Designing a minibinder for an archaeal YgiT-type zinc finger

At the start of a helix in our target, an archaeal YgiT-type zinc finger, sat a tyrosine on which a strand, a loop and a helix of the 74-residue binder all converged. Every structure and outcome here came from a computer prediction of the interface, not from a laboratory measurement.

The target sequence: MKPGLCQFCKGTMKEGKTEFIAHVRDQVIVIKDIPAFVCERCGEAWFSYETSEKIDKVMQDVHAGTICVRPLAAGEIELPA

The starting binder: GPSPEERFVSVERLDDGSFLLFLYAKDRGVRFPGLFSPEEKVTAEAVRRLAERRARRYGAELVPEAPEPYYYLQ

Backbone model:
């Protein structure tokens, strides 16, 4: 399947991988190695319907607290006043 | 609740029959663009169900198109 052009910048896209990142409660959740069409001009990643459904199912389980996640190290910094 | 600029789900049908579905939830760090080609043979009803589910999950407003700034973020 070939996607159309990037809807932000009209660049051509190629198959690639990306991450999906979301804040859920007190965690940052990262879903890795997601197939996507990645714009060669601006770098935006666009998801197919099939992939979107898979991500949504994972996120349902994340919101429900019914999926195990591997901990990642992360730092949090507040910008000084 | 949050404004459409803070959280929204938009659905558009493009001239070539593709569907554009964009979920944005700034305070959750979520940017989730979908582009569903005609070759996927997804119905408008399926896309609408997905959009409505996302709107409920993120407390986002379902809008007919993404607010103007997001067309030029690149």
């Amino acid at each position: 399947m070939k996607p159309g052009l990037c809807q932000f910048c009209k660049g051509t896209m190629k198959e690639g991988k990306t991450e999906f990142i979301a804040h859920v409660r007190d965690q940052v959740i990262v879903i890795k190695d997601i197939p996507a069409f990645v714009c060669e001009r601006c770098g935006e990643a666009w998801f197919s319907y099939e992939t979107s459904e898979k991500i949504d199912k994972v996120m349902q389980d994340v919101h429900a607290g019914t999926i195990c996640v591997r901990p990642l190290a992360a730092g949090e910094i507040e910008l000084p006043a | 609740g949050p404004s459409p600029e803070e959280r929204f789900v938009s659905v558009e049908r493009l001239d070539d029959g593709s569907f554009l579905l964009f979920l944005y939830a700034k305070d959750r760090g979520v940017r989730f663009p979908g582009l569903f080609s005609p070759e996927e043979k997804v119905t408008a009803e399926a896309v609408r169900r997905l959009a409505e589910r996302r709107a409920r999950r993120y407390g986002a407003e379902l809008v007919p198109e993404a607010p103007e700034p997001y067309y030029y973020l690149q």

That residue was the target's Tyr49. Beside it, the binder's third strand paired with the backbone of target Phe47, while arginines on the binder's first helix met target Glu53 and Asp56. Each round mutated the baseline, meaning the best design so far, and was judged against it.

1. We began in the loop after the binder's third strand, with aspartate in place of Glu39 and glutamine in place of Glu40. The pair was predicted to destabilize the complex. Glu39 had rested against target Met1, and Glu40 had hydrogen-bonded to the backbone of target Tyr49 and Glu50; their replacements only grazed the target. A carboxylate suits the exposed amides at a helix's start, so losing that cap may have mattered.

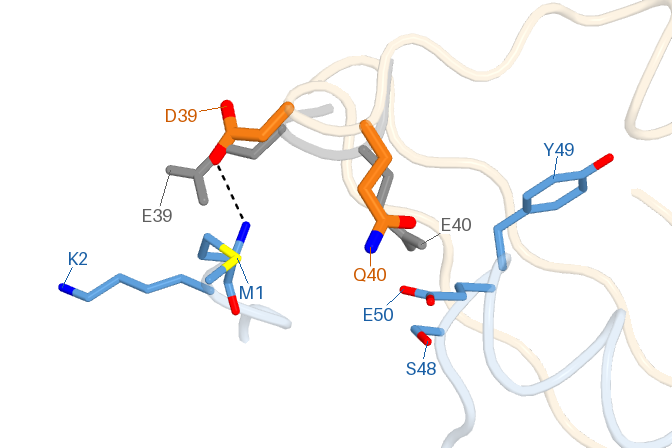
Aspartate in place of Glu39 and glutamine in place of Glu40, with old side chains gray, new ones orange, and target residues including Met1, Tyr49 and Glu50 blue. Only one of the repeated predictions is pictured each time, with dashes for its possible hydrogen bonds; a bond that most other predictions lack is treated as absent in the text.

2. Glutamate in place of Leu20, on the binder's second strand, left predicted binding about the same. It lay against target Gln7 and Trp46 as leucine had, perhaps because its methylene groups offered enough nonpolar surface. The starting design remained the baseline.

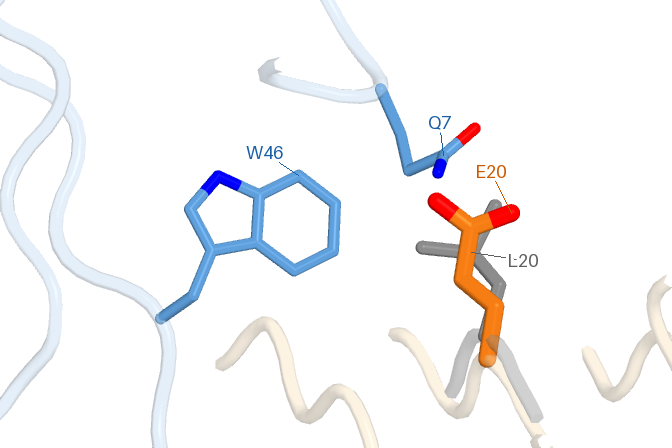
Glutamate in place of Leu20, beside target Gln7 and Trp46.

3. With methionine in place of Phe32, on the third strand, the binder was predicted to bind more tightly. Both side chains nestled against target Phe20, Phe47 and Ile55. Since those partners were unchanged, we could only infer that a long, flexible chain fitted this hydrophobic patch better than a rigid ring. This design became the baseline.

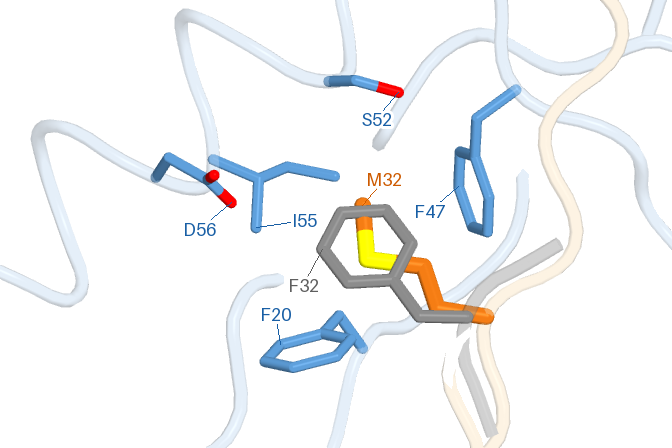
Methionine in place of Phe32, among target Phe20, Phe47 and Ile55.

4. Next came tryptophan in place of Val42, in the loop, and lysine in place of Arg54, on the first helix. The result was a large predicted loss. Tryptophan still met target Tyr49, and lysine kept the salt bridge to target Asp56 while reaching Ser52 and Glu53. Farther off, binder Val30 and Pro33 lost touch with target Ala22 and Glu44, respectively. The bulky indole may have disturbed the fit, but neither mutation was tested alone.

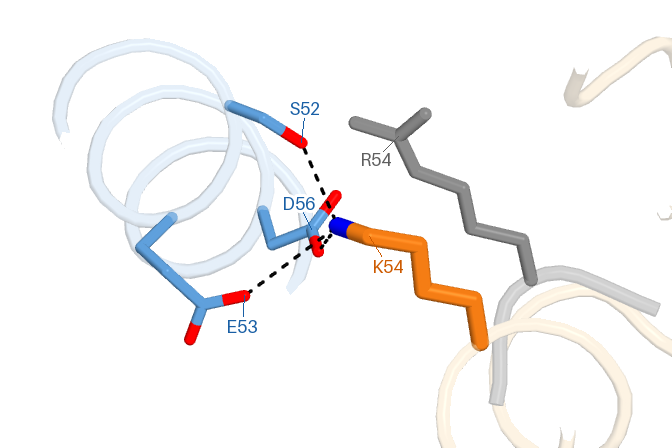
Lysine in place of Arg54, near target Ser52, Glu53 and Asp56.

5. Lysine in place of Gly29, early in the third strand, was predicted to destabilize the complex severely. Glycine had skimmed target Ile21 and His23, whereas lysine found no lasting partner. The backbone hydrogen bond from binder Arg28 to target His23 vanished, as did packing against target Ala22 and Phe47 by binder Val30 and Met32. The strand probably needed glycine's small size or backbone freedom.

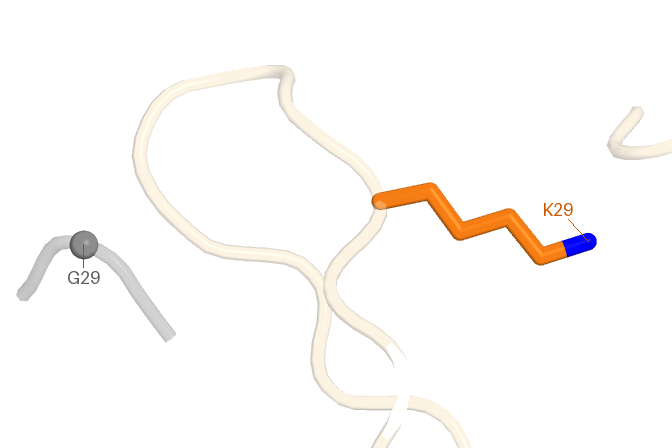
Lysine in place of Gly29, with the old binder laid onto the new pose.

6. A charge reversal on the first helix, glutamate in place of Arg57, made little predicted difference and was set aside. Arginine had formed a salt bridge with target Asp56 and leaned on Gln60 and His63. Glutamate instead hydrogen-bonded to target Gln60, which suggested that the bridge was dispensable or that the new bond compensated.

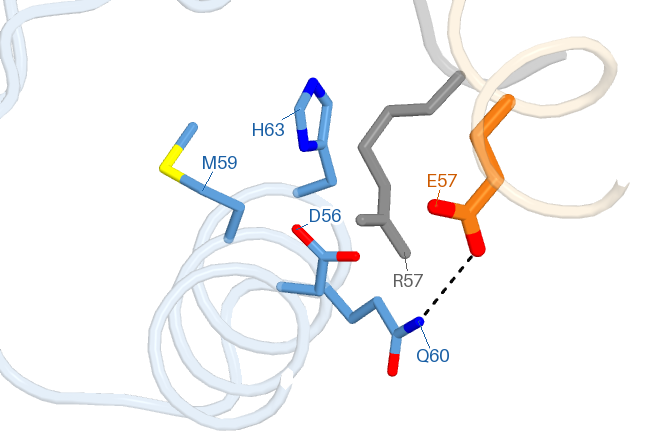
Glutamate in place of Arg57, near target Asp56, Gln60 and His63.

7. Back on the third strand, isoleucine in place of Gly34 and leucine in place of Phe36 were predicted to be about level with the baseline. Isoleucine reached target Tyr49 and Ser52, while leucine retained only Tyr49 among phenylalanine's partners. The binder shifted, and its Arg28 traded the bond to target His23 for one to His63. Gains and losses seemed to cancel, and the baseline stood.

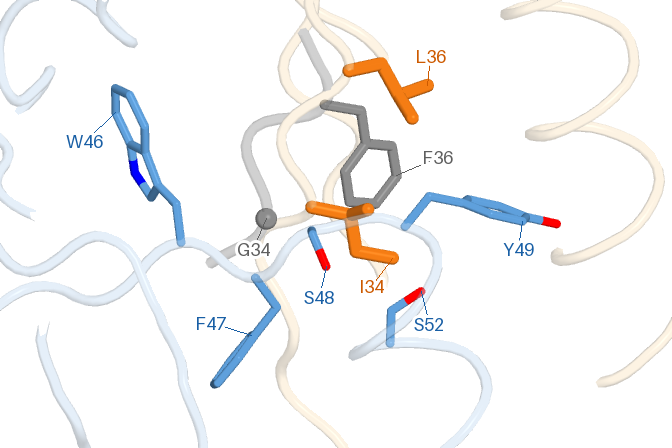
Isoleucine in place of Gly34 and leucine in place of Phe36, near target Tyr49 and Ser52.

8. With aspartate in place of Leu14, on the first strand, the design was predicted to bind far more weakly. Leucine's packing against target Gln7 gave way to a hydrogen bond with the same residue. Stripping water from a carboxylate is costly, and the bond may not have repaid that cost, though the contacts alone hardly explained so large a drop.

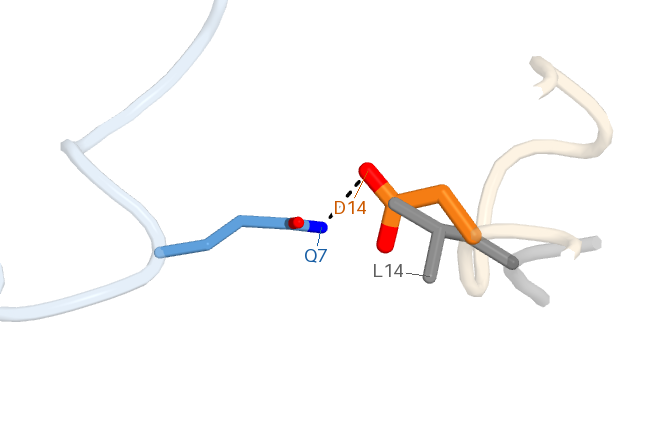
Aspartate in place of Leu14, beside target Gln7.

9. Lysine in place of Val30, on the third strand, brought a predicted loss. Valine had covered target Phe20 and Ala22. Lysine kept the former and hydrogen-bonded to the backbone of target Ile21, but the binder's backbone bond to target His23 disappeared. A compact, nonpolar side chain apparently suited this surface better.

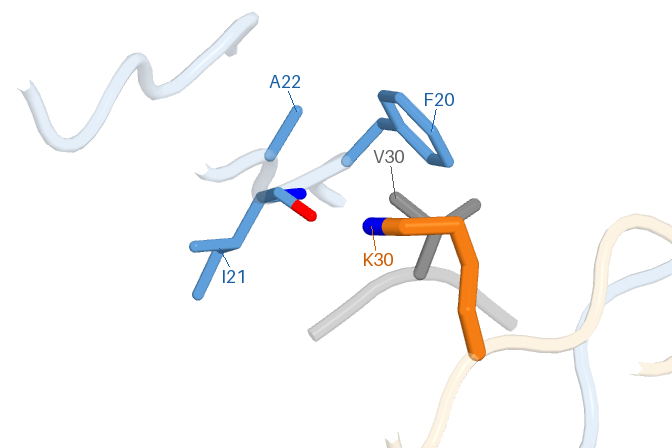
Lysine in place of Val30, by target Phe20, Ile21 and Ala22.

10. This round combined leucine in place of Arg28, just before the third strand, with tryptophan in place of Pro69, on the second helix. Together they were predicted to stabilize the complex, and both entered the baseline. Leucine preserved the backbone bond to target His23, and position 69 had no persistent target contact before or after. Binder Leu35 picked up target Pro3, and binder Gln74 met target Phe8, so the benefit may have been indirect.

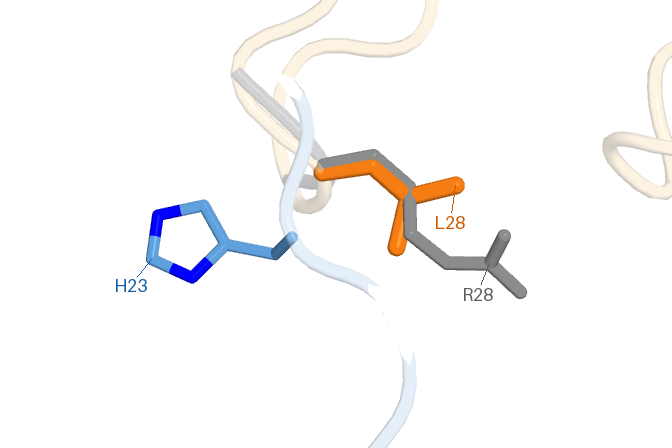
Leucine in place of Arg28, beside target His23.

11. Given arginine in place of Tyr24, on the second strand, and aspartate in place of Leu28, the binder was predicted to bind worse. Neither residue at 24 engaged the target steadily. Aspartate lost the backbone bond to target His23 that both arginine and leucine had supported at 28. That was one plausible cause; a disturbance of the binder's fold on losing its tyrosine was another.

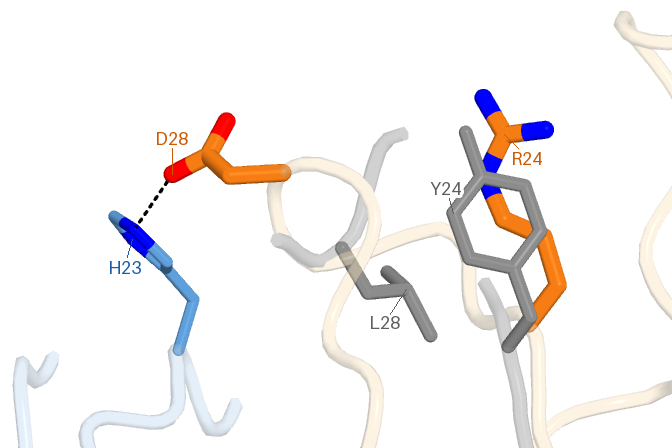
Arginine in place of Tyr24 and aspartate in place of Leu28, with target His23 and the old binder laid onto the new pose.

12. Glutamate in place of Ser37 and valine in place of Glu39, both after the third strand, produced no clear predicted change and were not kept. Where serine had only brushed the target's first three residues, glutamate settled against them and hydrogen-bonded to the backbone of target Lys2. Valine still touched target Met1. Binder Glu40, however, lost its bond to target Tyr49, possibly offsetting the new contacts.

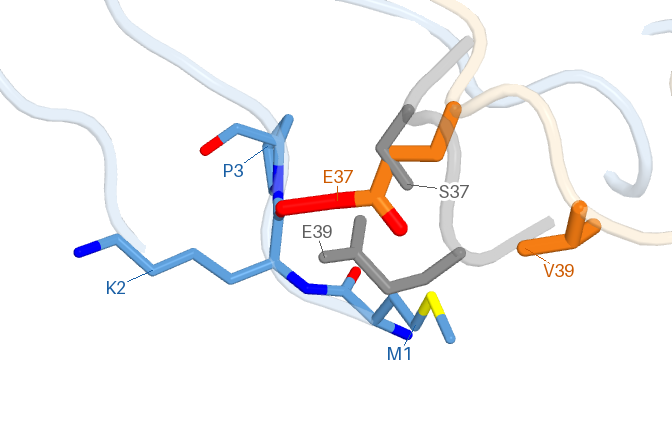
Glutamate in place of Ser37 and valine in place of Glu39, near target Met1, Lys2 and Pro3.

13. In the same loop, arginine in place of Lys41 was predicted to be about neutral. The charge was conserved and neither side chain held on to the target, so there was little reason for a difference. The baseline stayed put.

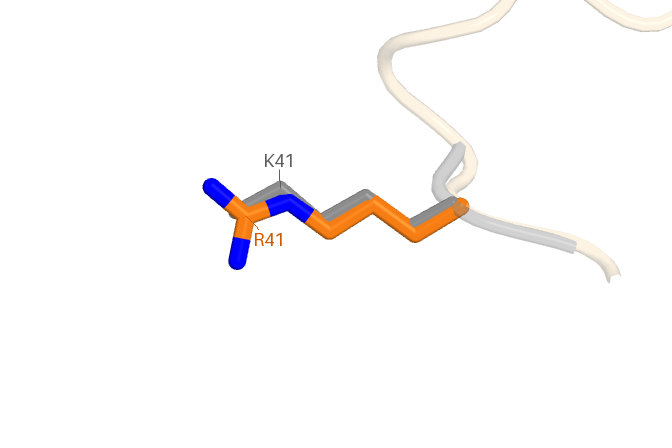
Arginine in place of Lys41, with no target residue near enough to draw.

14. Isoleucine in place of Leu20, on the second strand, came with methionine in place of Glu40, in the loop. This design was predicted to bind more weakly. Isoleucine held on to target Gln7 but let go of Trp46. Methionine made no lasting contact, forfeiting glutamate's hydrogen bonds to the backbone of target Tyr49 and Glu50. As in the first round, the missing helix cap was a likely contributor, though again a second mutation clouded the reading.

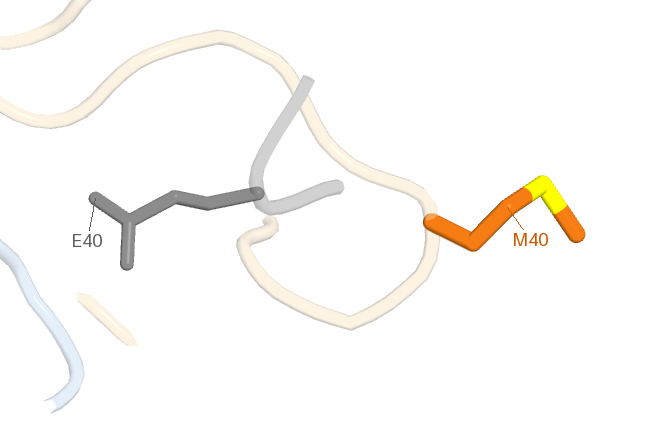
Methionine in place of Glu40, with the old binder laid onto the new pose and no target residue near enough to draw.

15. Four mutations arrived together on the third strand: aspartate in place of Gly29, leucine in place of Met32, alanine in place of Gly34 and valine in place of Leu35. The set was predicted to destabilize the complex and was dropped. Aspartate gained a hydrogen bond to target His23, and alanine settled on target Phe47. Meanwhile, leucine lacked methionine's contact with target Ser52, valine fell short of target Gln7, and binder Pro33 no longer lay against target Phe47. Shorter side chains at 32 and 35, or the loss of glycine at 29, could each have contributed.

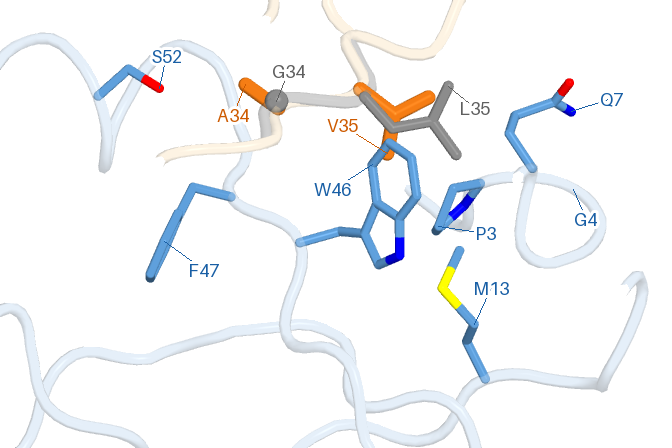
Alanine in place of Gly34 and valine in place of Leu35, near target Pro3, Gln7, Trp46 and Phe47.

16. The binder's loop received lysine in place of Glu39 and arginine in place of Lys41, and its first helix received leucine in place of Arg54 and alanine in place of Arg56. The outcome was a predicted gain, and all four joined the baseline. Lysine still rested on target Met1, while positions 41 and 56 had no stable target partner in either design. Leucine stayed against target Asp56 without the salt bridge. New packing appeared between binder Val47, Leu50 and Arg57 and target Tyr49, Asp56 and Met59, respectively, suggesting that the two helices sat more snugly together. No single mutation could take the credit, and arginine at 41 had been neutral alone.

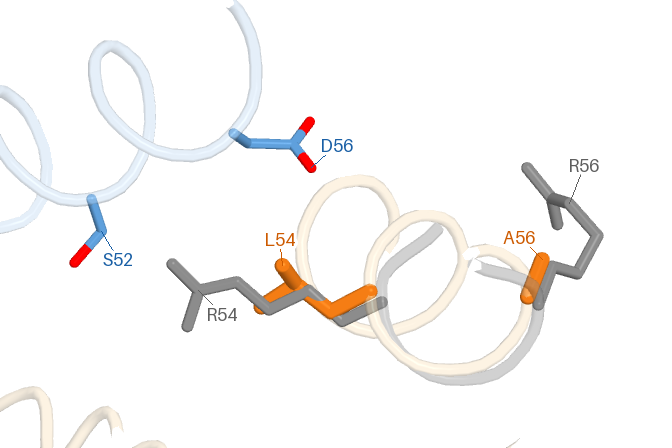
Leucine in place of Arg54 and alanine in place of Arg56, with target Ser52 and Asp56.

17. Tryptophan in place of Arg31, on the third strand, left predicted binding essentially unchanged and was not carried forward. Arginine's salt bridge to target Glu44 gave way to a hydrogen bond, and the indole lay against both that residue and target Phe8. The added packing may have roughly made up for the lost charge pair.

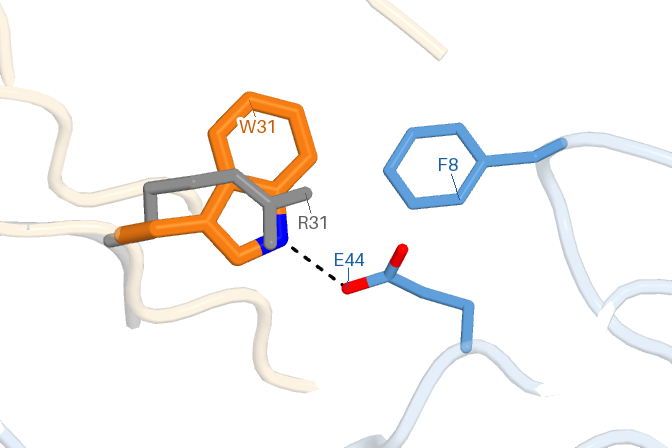
Tryptophan in place of Arg31, beside target Phe8 and Glu44.

The best design overall came from round 16. It was predicted to bind far better than the starting binder, with a confidently modelled interface, and carried seven new residues: Leu28, Met32, Lys39, Arg41, Leu54, Ala56 and Trp69.

The final binder: GPSPEERFVSVERLDDGSFLLFLYAKDLGVRMPGLFSPKERVTAEAVRRLAERLAARYGAELVPEAPEWYYYLQ

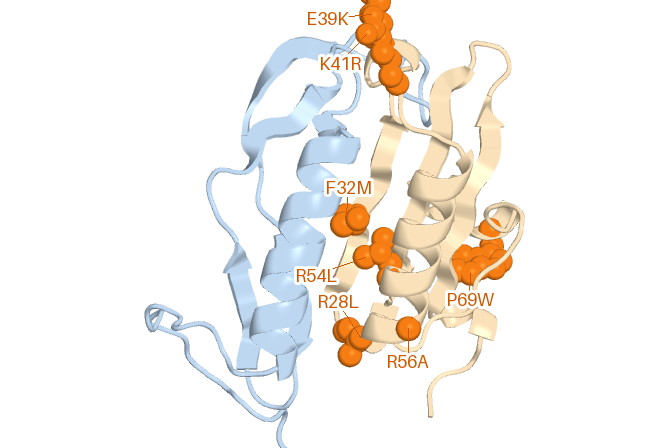
The whole final complex, with the target pale blue, the binder pale orange, and side chains that differ from the start as orange spheres.

So what did this target want from a binder? The predictions favored a strand held by backbone bonds to target His23 and Phe47, with glycine at binder position 29 and a compact, nonpolar residue at 30. At 32 they preferred flexible methionine to phenylalanine against target Phe20, Phe47 and Ile55, the only gain traced to a single mutation. They also favored leucine at binder position 14 over target Gln7 and, less directly, glutamate at 40 to cap the target's helix. In the best model, nonpolar residues at binder positions 36, 42, 46, 47 and 50 gathered around target Tyr49, and binder Arg53 paired with target Glu53 and Asp56, while the salt bridges from binder positions 31, 54 and 57 seemed replaceable.

The predictions argued most clearly against aspartate at binder position 14 and lysine at 29 or 30. Aspartate at 28, tryptophan at 42 and replacements for Glu40 were also suspect, though they were only seen alongside other mutations. Overall, the models favored close nonpolar packing and intact backbone pairing over extra hydrogen bonds from charged side chains.